Substitutions in a nanobody modelled against CD44

The binder covers a surface of CD44, the hyaluronan receptor, made up of a short stretch of helix and neighbouring loops, where nonpolar side chains lie among polar and charged ones. All structures and binding effects described here are computed, and none is an experimental measurement.

Target sequence: MTGSMVTDKRLKDLNITCRYGGVFHVEKNGRYSISRTEAADLCKAFNSTLPTMAQMEKALSIGFETCRYGFIEGHVVIPRIHPNSICAANNTGVYILTSNTSQYDTYCFNASAPPEEDCTSVTQLPNAFEGPITIMT

Starting nanobody: QVQLVESGGALVQPGGSLRLSCAASGFTVRERLMRWYRQAPGKEREWVAGMLPYTTSASYEDSVKGRFTISRDDARNTVYLQMNSLKPEDTAVYYCNVKIDEHYWGQGTQVTVSS

Here is the predicted structure of the unmutated complex.
């Protein structure tokens, strides 16, 4: 179960996942609400970048999957390991959304993260945004 | 009860080949991401290869790509790691792994590559 707890806030709340080979998922305010330009800024605040396809494929192969569309470099994707009819229509692999002019979640890559699966809490990341930010895992 | 049992580890010369087996019980290997890891003396356990459920899609750590092949025999509920062109740096205990509610590991099988 990915940990997600959105408290009653008037400012932005960020939910993140475990890191897999440095790759993780970021959701803002419990819904699809991130633009492509905002996605890059969000990752930067976590001392991270948008993942390349190769980085996402490696993360998938070591256990990373979500049921949420999110930005990577050049694409909007969902990493799927197990087929699920409500997640990318039962597709597996790094599923690429072909028509993507809207808002989504984002994925980020932190090159300094431990290799493999890292499900430790994230309590000490830089905050480049004004106001309180809740980080949930 | 989930159980993984690795076998096939041996002492081989550089350039040699081995096939490791991972016999699984308590779950269906076709339905899970099956992975191989290895741990060399004094080093952390590292991911080697993984195979997606239901398909033949596989991924490999860069240093073994082109030399190692993961495969699955659904009828025998067994996963294999074919290791070709073995090098001394491939010397390690090799582990089969699956995550269901938690990570499950086998006992490991020792592969030693030396002249």
């Amino acid at each position: 179960m990915t940990g997600s707890m959105v408290t009653d806030k008037r400012l932005k709340d960020l939910n993140i996942t475990c890191r897999y080979g440095g790759v993780f998922h970021v959701e803002k305010n419990g819904r699809y609400s991130i633009s492509r330009t905002e996605a890059a800024d969000l990752c930067k605040a976590f001392n991270s970048t948008l993942p390349t396809m190769a980085q996402m494929e490696k993360a998938l192969s070591i256990g990373f999957e979500t049921c949420r569309y999110g930005f990577i470099e050049g694409h909007v994707v969902i990493p799927r390991i197990h087929p699920n009819s409500i997640c990318a229509a039962n597709n597996t692999g790094v599923y690429i959304l072909t028509s993507n002019t809207s808002q989504y979640d984002t994925y980020c890559f932190n090159a300094s993260a431990p290799p493999e699966e890292d499900c430790t809490s994230v309590t000490q990341l830089p905050n480049a945004f004004e106001g309180p930010i809740t980080i949930m895992t | 009860q989930v159980q993984l049992v690795e076998s096939g580890g041996a002492l081989v010369q550089p350039g040699g080949s081995l096939r490791l087996s991972c016999a699984a019980s308590g779950f269906t290997v076709r339905e899970r991401l099956m992975r191989w890891y290895r741990q060399a003396p004094g080093k952390e356990r590292e991911w080697v290869a993984g195979m997606l459920p239901y398909t033949t899609s596989a991924s490999y750590e860069d240093s073994v790509k082109g030399r190692f092949t993961i495969s699955r025999d659904d009828a025998r509920n067994t996963v294999y790691l074919q290791m070709n062109s073995l090098k001394p740096e491939d010397t390690a205990v090799y582990y089969c792994n699956v995550k269901i509610d938690e990570h499950y590991w086998g006992q490991g099988t020792q592969v030693t590559v030396s002249s």

Positions are numbered sequentially along each chain, without an antibody numbering scheme. At the start, the binder's L33, L52 and P53 pack on target I81, with P53 also reaching H82 and Y54 resting on P83. Binder R35 and W47 meet the target helix around I62, while Y37 and W47 hydrogen-bond to target E116, and K99 and H103 engage E117. Each step modifies the best design so far, called the incumbent, and is compared with it.

The first step substitutes T to K at position 55 in CDR2, and predicted binding is stronger. Both side chains only graze target T92, so the local contacts do not explain the gain. Elsewhere, binder W47 gains packing on target E116 and binder D62 forms a salt bridge with target K58, which suggests a small shift in pose. This variant becomes the incumbent.

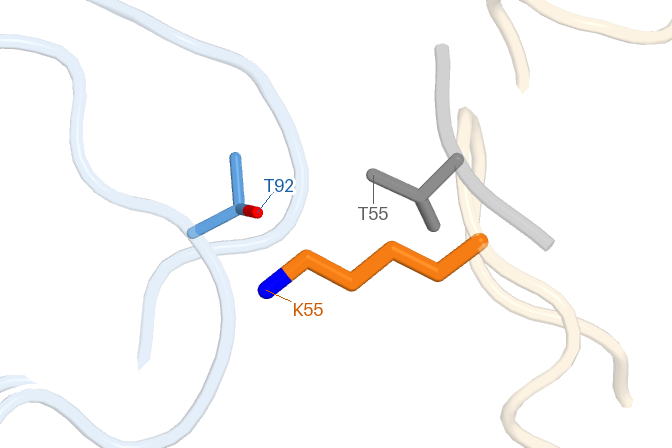
T to K at position 55 near target T92, with the old side chain gray, the new one orange and the target blue. Dashes in these pictures mark polar contacts in a single prediction; a bond that most other predictions lack is treated as absent in the text.

With L to M at position 52 in CDR2, predicted binding is essentially unchanged. The incumbent's leucine packs on target L60, whereas methionine packs on I81. Binder L33 and S59 lose contact with target S61, and the salt bridge to K58 disappears. One nonpolar contact apparently stands in for another, and the substitution is not kept.

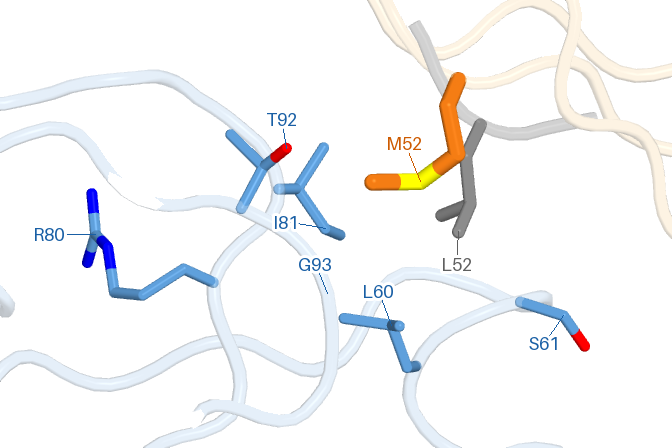
L to M at position 52, with target L60, S61, R80 and I81.

Two CDR1 substitutions, R to Y at position 32 and L to N at position 33, make predicted binding much weaker. R32 lightly brushes target H82 and L33 packs on S61 and I81, but the variant cannot be placed reliably. Polar asparagine is plausibly a poor partner for I81, although this step cannot separate the two effects.

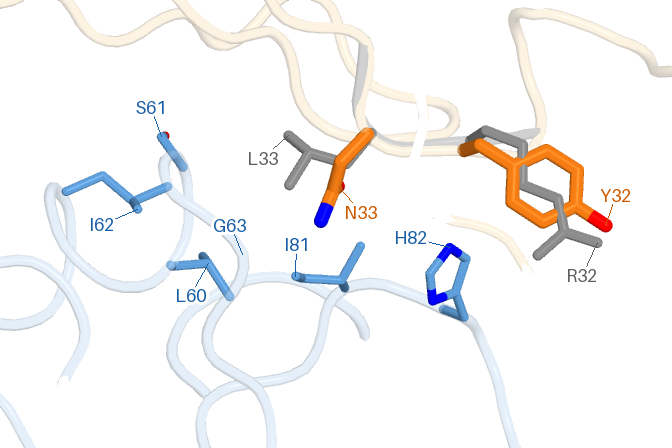
R to Y at position 32 and L to N at position 33, laid onto the earlier pose, with target S61, I81 and H82.

Predicted binding is weaker after Y to Q at position 54 in CDR2. Tyrosine packs on target P83, while glutamine holds no persistent contact, and the salt bridge to target K58 is also lost. Aromatic rings stack well against proline, and a flexible amide probably cannot replace that flat face.

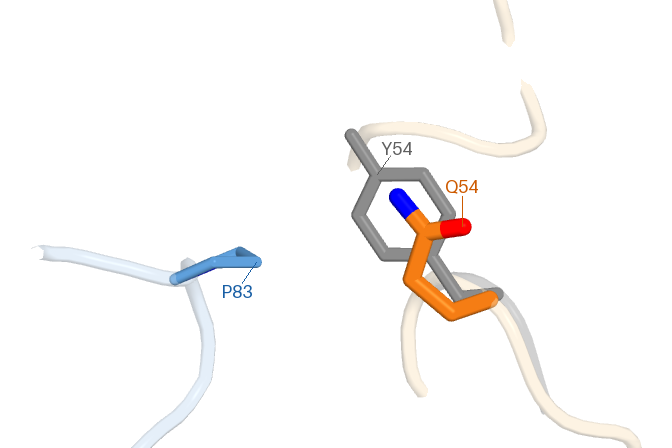
Y to Q at position 54, with target P83.

The substitution L to G at position 33 leaves predicted binding much weaker, and the pose becomes uncertain. Glycine has no side chain to take over leucine's packing on target S61 and I81, and it may also loosen CDR1.

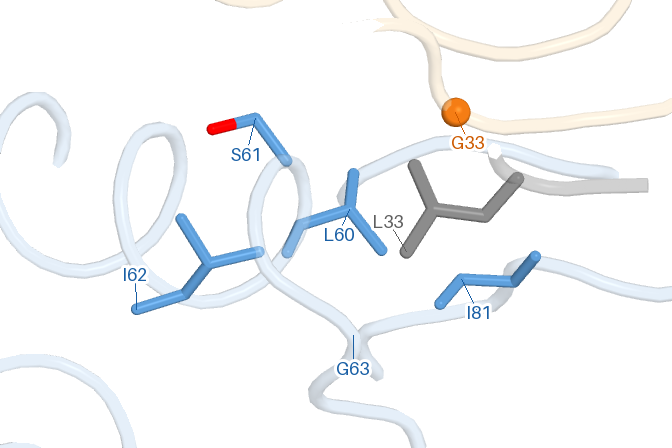
L to G at position 33, with target residues L60 to G63 and I81.

Combining L to W at position 33 with K to Y at position 99 in CDR3 gives much weaker predicted binding, with no dependable pose. Tryptophan may be too bulky for leucine's place against target S61 and I81, and uncharged tyrosine cannot keep lysine's salt bridge to target E117. Either could be responsible.

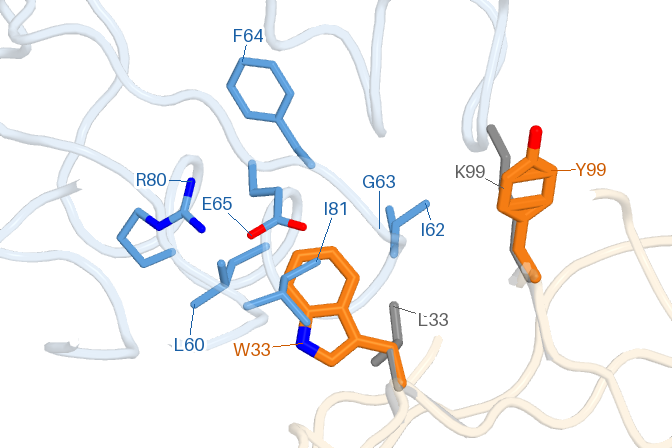
L to W at position 33 and K to Y at position 99, laid onto the earlier pose, with target L60, I62, E65 and I81.

For L to V at position 33, predicted binding is much weaker, and the binder's placement is unresolved. Valine is nonpolar but shorter than leucine, and it branches nearer the backbone. Contact with target S61 and I81 therefore seems to need more than hydrophobicity.

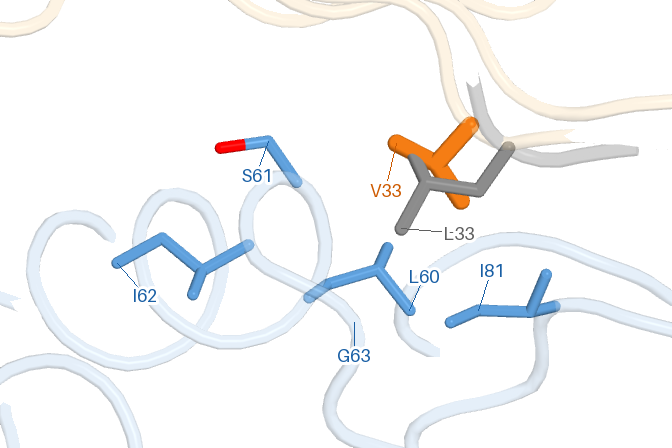
L to V at position 33, with target S61, I62 and I81.

When the substitution is Y to F at position 54, predicted binding is weaker. Phenylalanine packs on target P83 as tyrosine does. Only the hydroxyl is missing, and the contacts do not show why it matters here.

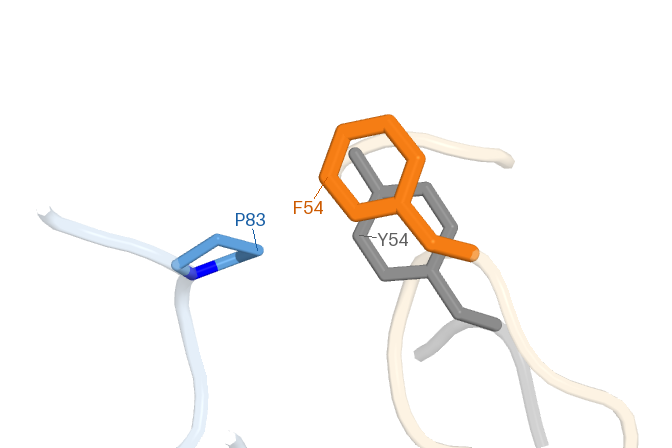
Y to F at position 54, with target P83.

Pairing R to M at position 35 in CDR1 with L to M at position 52 makes predicted binding much stronger. Arginine's hydrogen bond to the backbone of target I62 gives way to methionine packing on that residue, and position 52 moves from target L60 to I81. Binder K99 gains a hydrogen bond to target Y20 and H103 packs on E117, while the contacts of L33 and S59 with S61 and the salt bridge to K58 are lost.

Because M52 alone was neutral, the gain probably comes from M35, by itself or in concert with M52. Methionine may suit the nonpolar I62 by covering it without burying a charge. Both substitutions join K55 in the new incumbent.

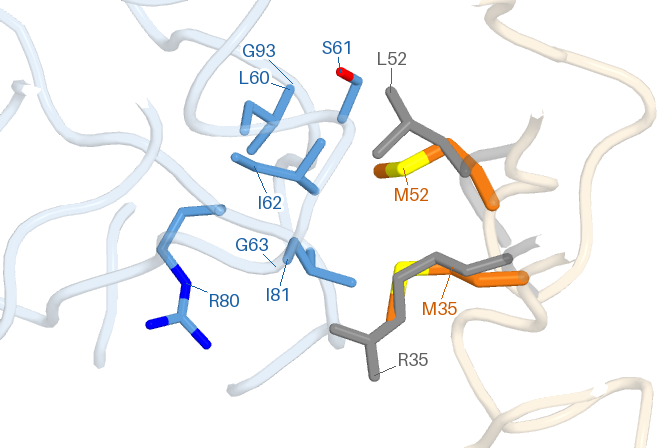
R to M at position 35 and L to M at position 52, with target L60, I62 and I81.

Substituting L to I at position 33 and M to L at position 35 results in much weaker predicted binding. The incumbent packs these positions on target I81 and I62 respectively, whereas the variant has no trustworthy pose. Both stay nonpolar, which points to shape without identifying the position at fault.

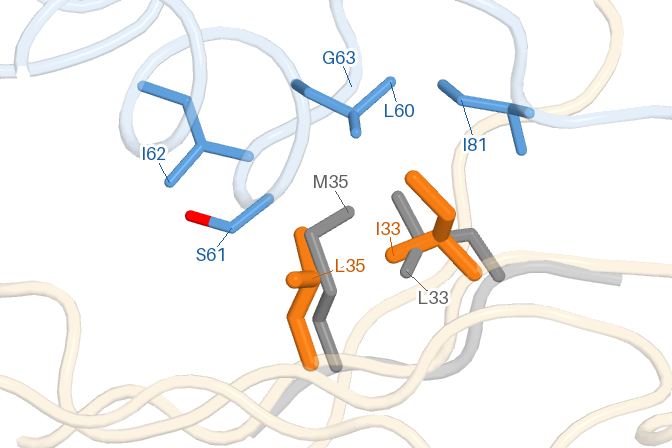
L to I at position 33 and M to L at position 35, with target I62 and I81.

On its own, L to I at position 33 yields much weaker predicted binding and an uncertain pose. Isoleucine matches leucine in size but, like valine, branches next to the backbone, which may spoil the fit against target I81 or the shape of CDR1. This is enough to account for the previous loss, leaving the effect of L35 unknown.

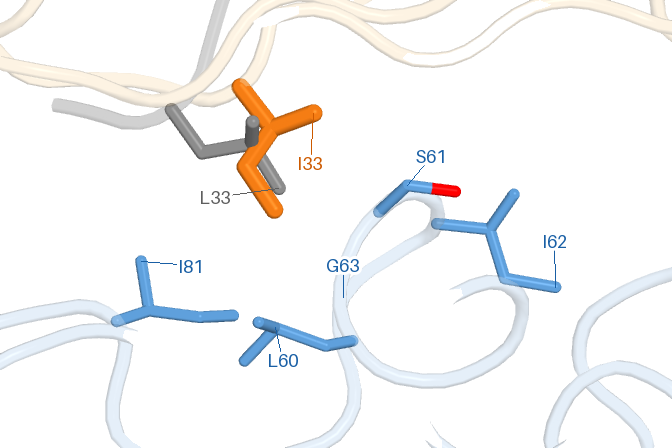
L to I at position 33, with target S61, I62 and I81.

Predicted binding is much weaker with P to M at position 53 and Y to I at position 54. In the incumbent, these CDR2 residues cover target I81, H82 and P83, but the variant finds no reliable placement. Losing proline's rigidity, tyrosine's ring or both could be the cause.

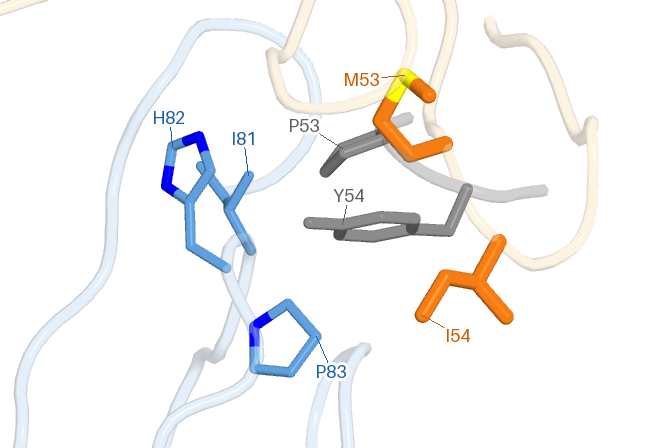
P to M at position 53 and Y to I at position 54, laid onto the earlier pose, with target I81, H82 and P83.

After E to S at position 31 in CDR1, predicted binding is much weaker. Each residue makes only marginal contact with target H82, so the contacts offer no explanation. The glutamate may act through its charge or by supporting the loop.

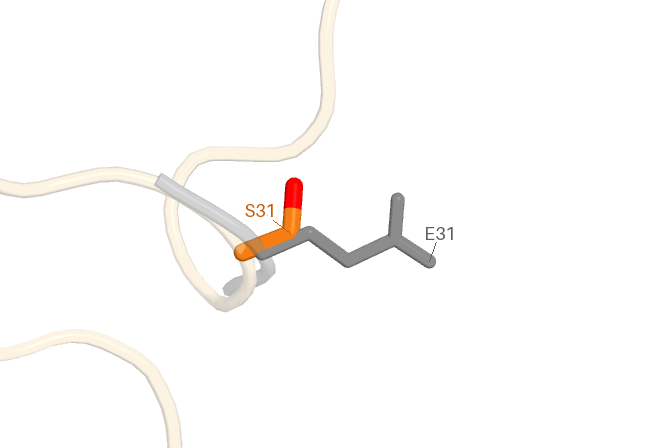
E to S at position 31, with no target residue close enough to be drawn.

The substitution R to P at position 32 produces much weaker predicted binding. Neither residue does more than brush target H82, but binder W47 loses its packing on target E116 and H103 its packing on E117. Proline restricts the backbone and may reshape CDR1 enough to shift the binder.

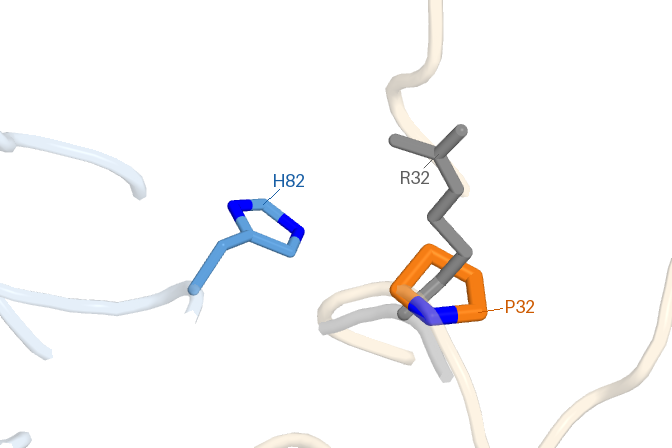
R to P at position 32, with target H82.

Together, R to T at position 32 and P to W at position 53 give much weaker predicted binding and no credible pose. R32 lies at the edge of target H82, and P53 packs on I81 and H82. Tryptophan could crowd that site, though losing the arginine may also contribute.

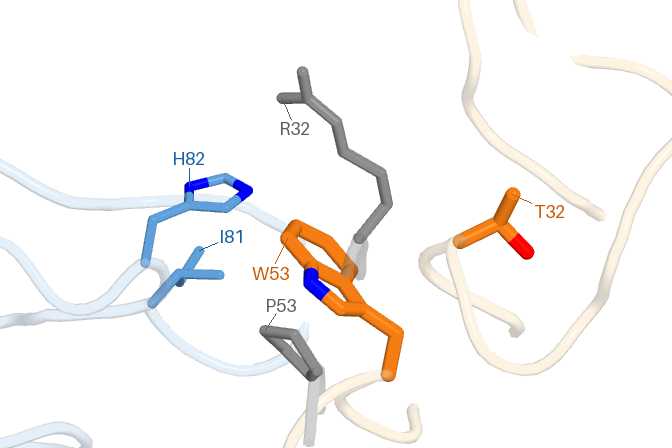
R to T at position 32 and P to W at position 53, with target I81 and H82.

With L to I at position 33 and Y to F at position 54, predicted binding is much weaker. The pose is too uncertain to show whether packing on target I81 and P83 survives. I33 alone behaves the same way, so F54 need not be involved.

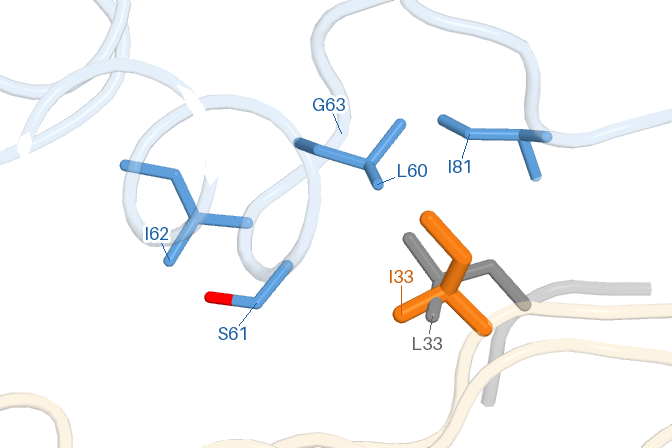
L to I at position 33 in this double variant, with target S61, I62 and I81.

Applied alone to this incumbent, Y to F at position 54 leaves predicted binding about the same. The ring still packs on target P83, and binder L33 gains a backbone hydrogen bond to target H82. The same substitution was unfavorable before M35 and M52 were introduced, so the value of the hydroxyl appears to depend on context. It is not carried forward.

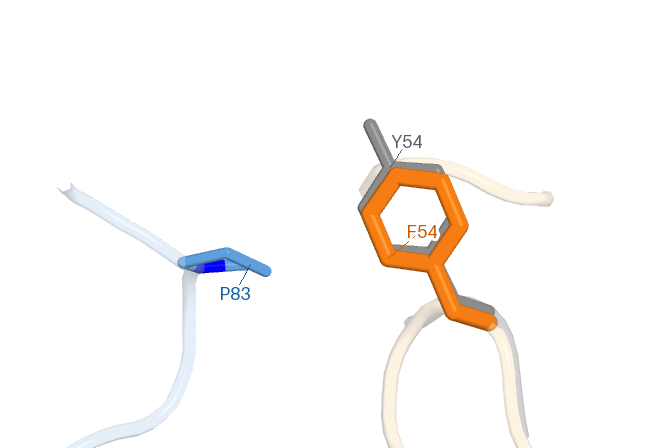
Y to F at position 54, with target P83.

The best design overall carries R to M at position 35, L to M at position 52 and T to K at position 55. Its predicted binding is much stronger than that of the starting nanobody, and its interface is modelled with confidence, with K55 now hydrogen-bonded to target T92.

Final nanobody: QVQLVESGGALVQPGGSLRLSCAASGFTVRERLMMWYRQAPGKEREWVAGMMPYKTSASYEDSVKGRFTISRDDARNTVYLQMNSLKPEDTAVYYCNVKIDEHYWGQGTQVTVSS

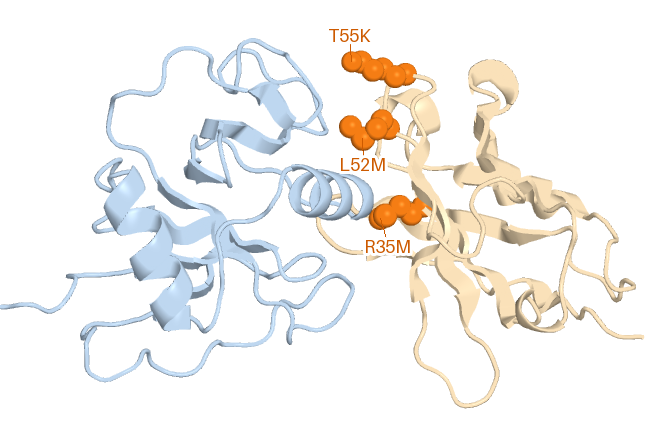
The whole final complex, with the target pale blue, the binder pale orange and side chains that differ from the start as orange spheres.

For this surface of CD44, the predictions favor a closely fitted nonpolar core: binder L33, M52 and P53 on target I81, M35 on I62, and an aromatic ring at position 54 on P83, with tyrosine the safer choice. W47, which is never varied, spans the target helix and E116. At the rim, binder K55 bonds to T92, K99 to Y20 and E117, and H103 to E117, so side chains that donate hydrogen bonds appear to suit these sites.

The predictions disfavor replacing L33, even with isoleucine or valine, and removing the ring at position 54. They also argue for keeping E31 and R32 despite their slight contact with the target. P53 and K99 are worth retaining too, although the evidence for them comes only from paired substitutions.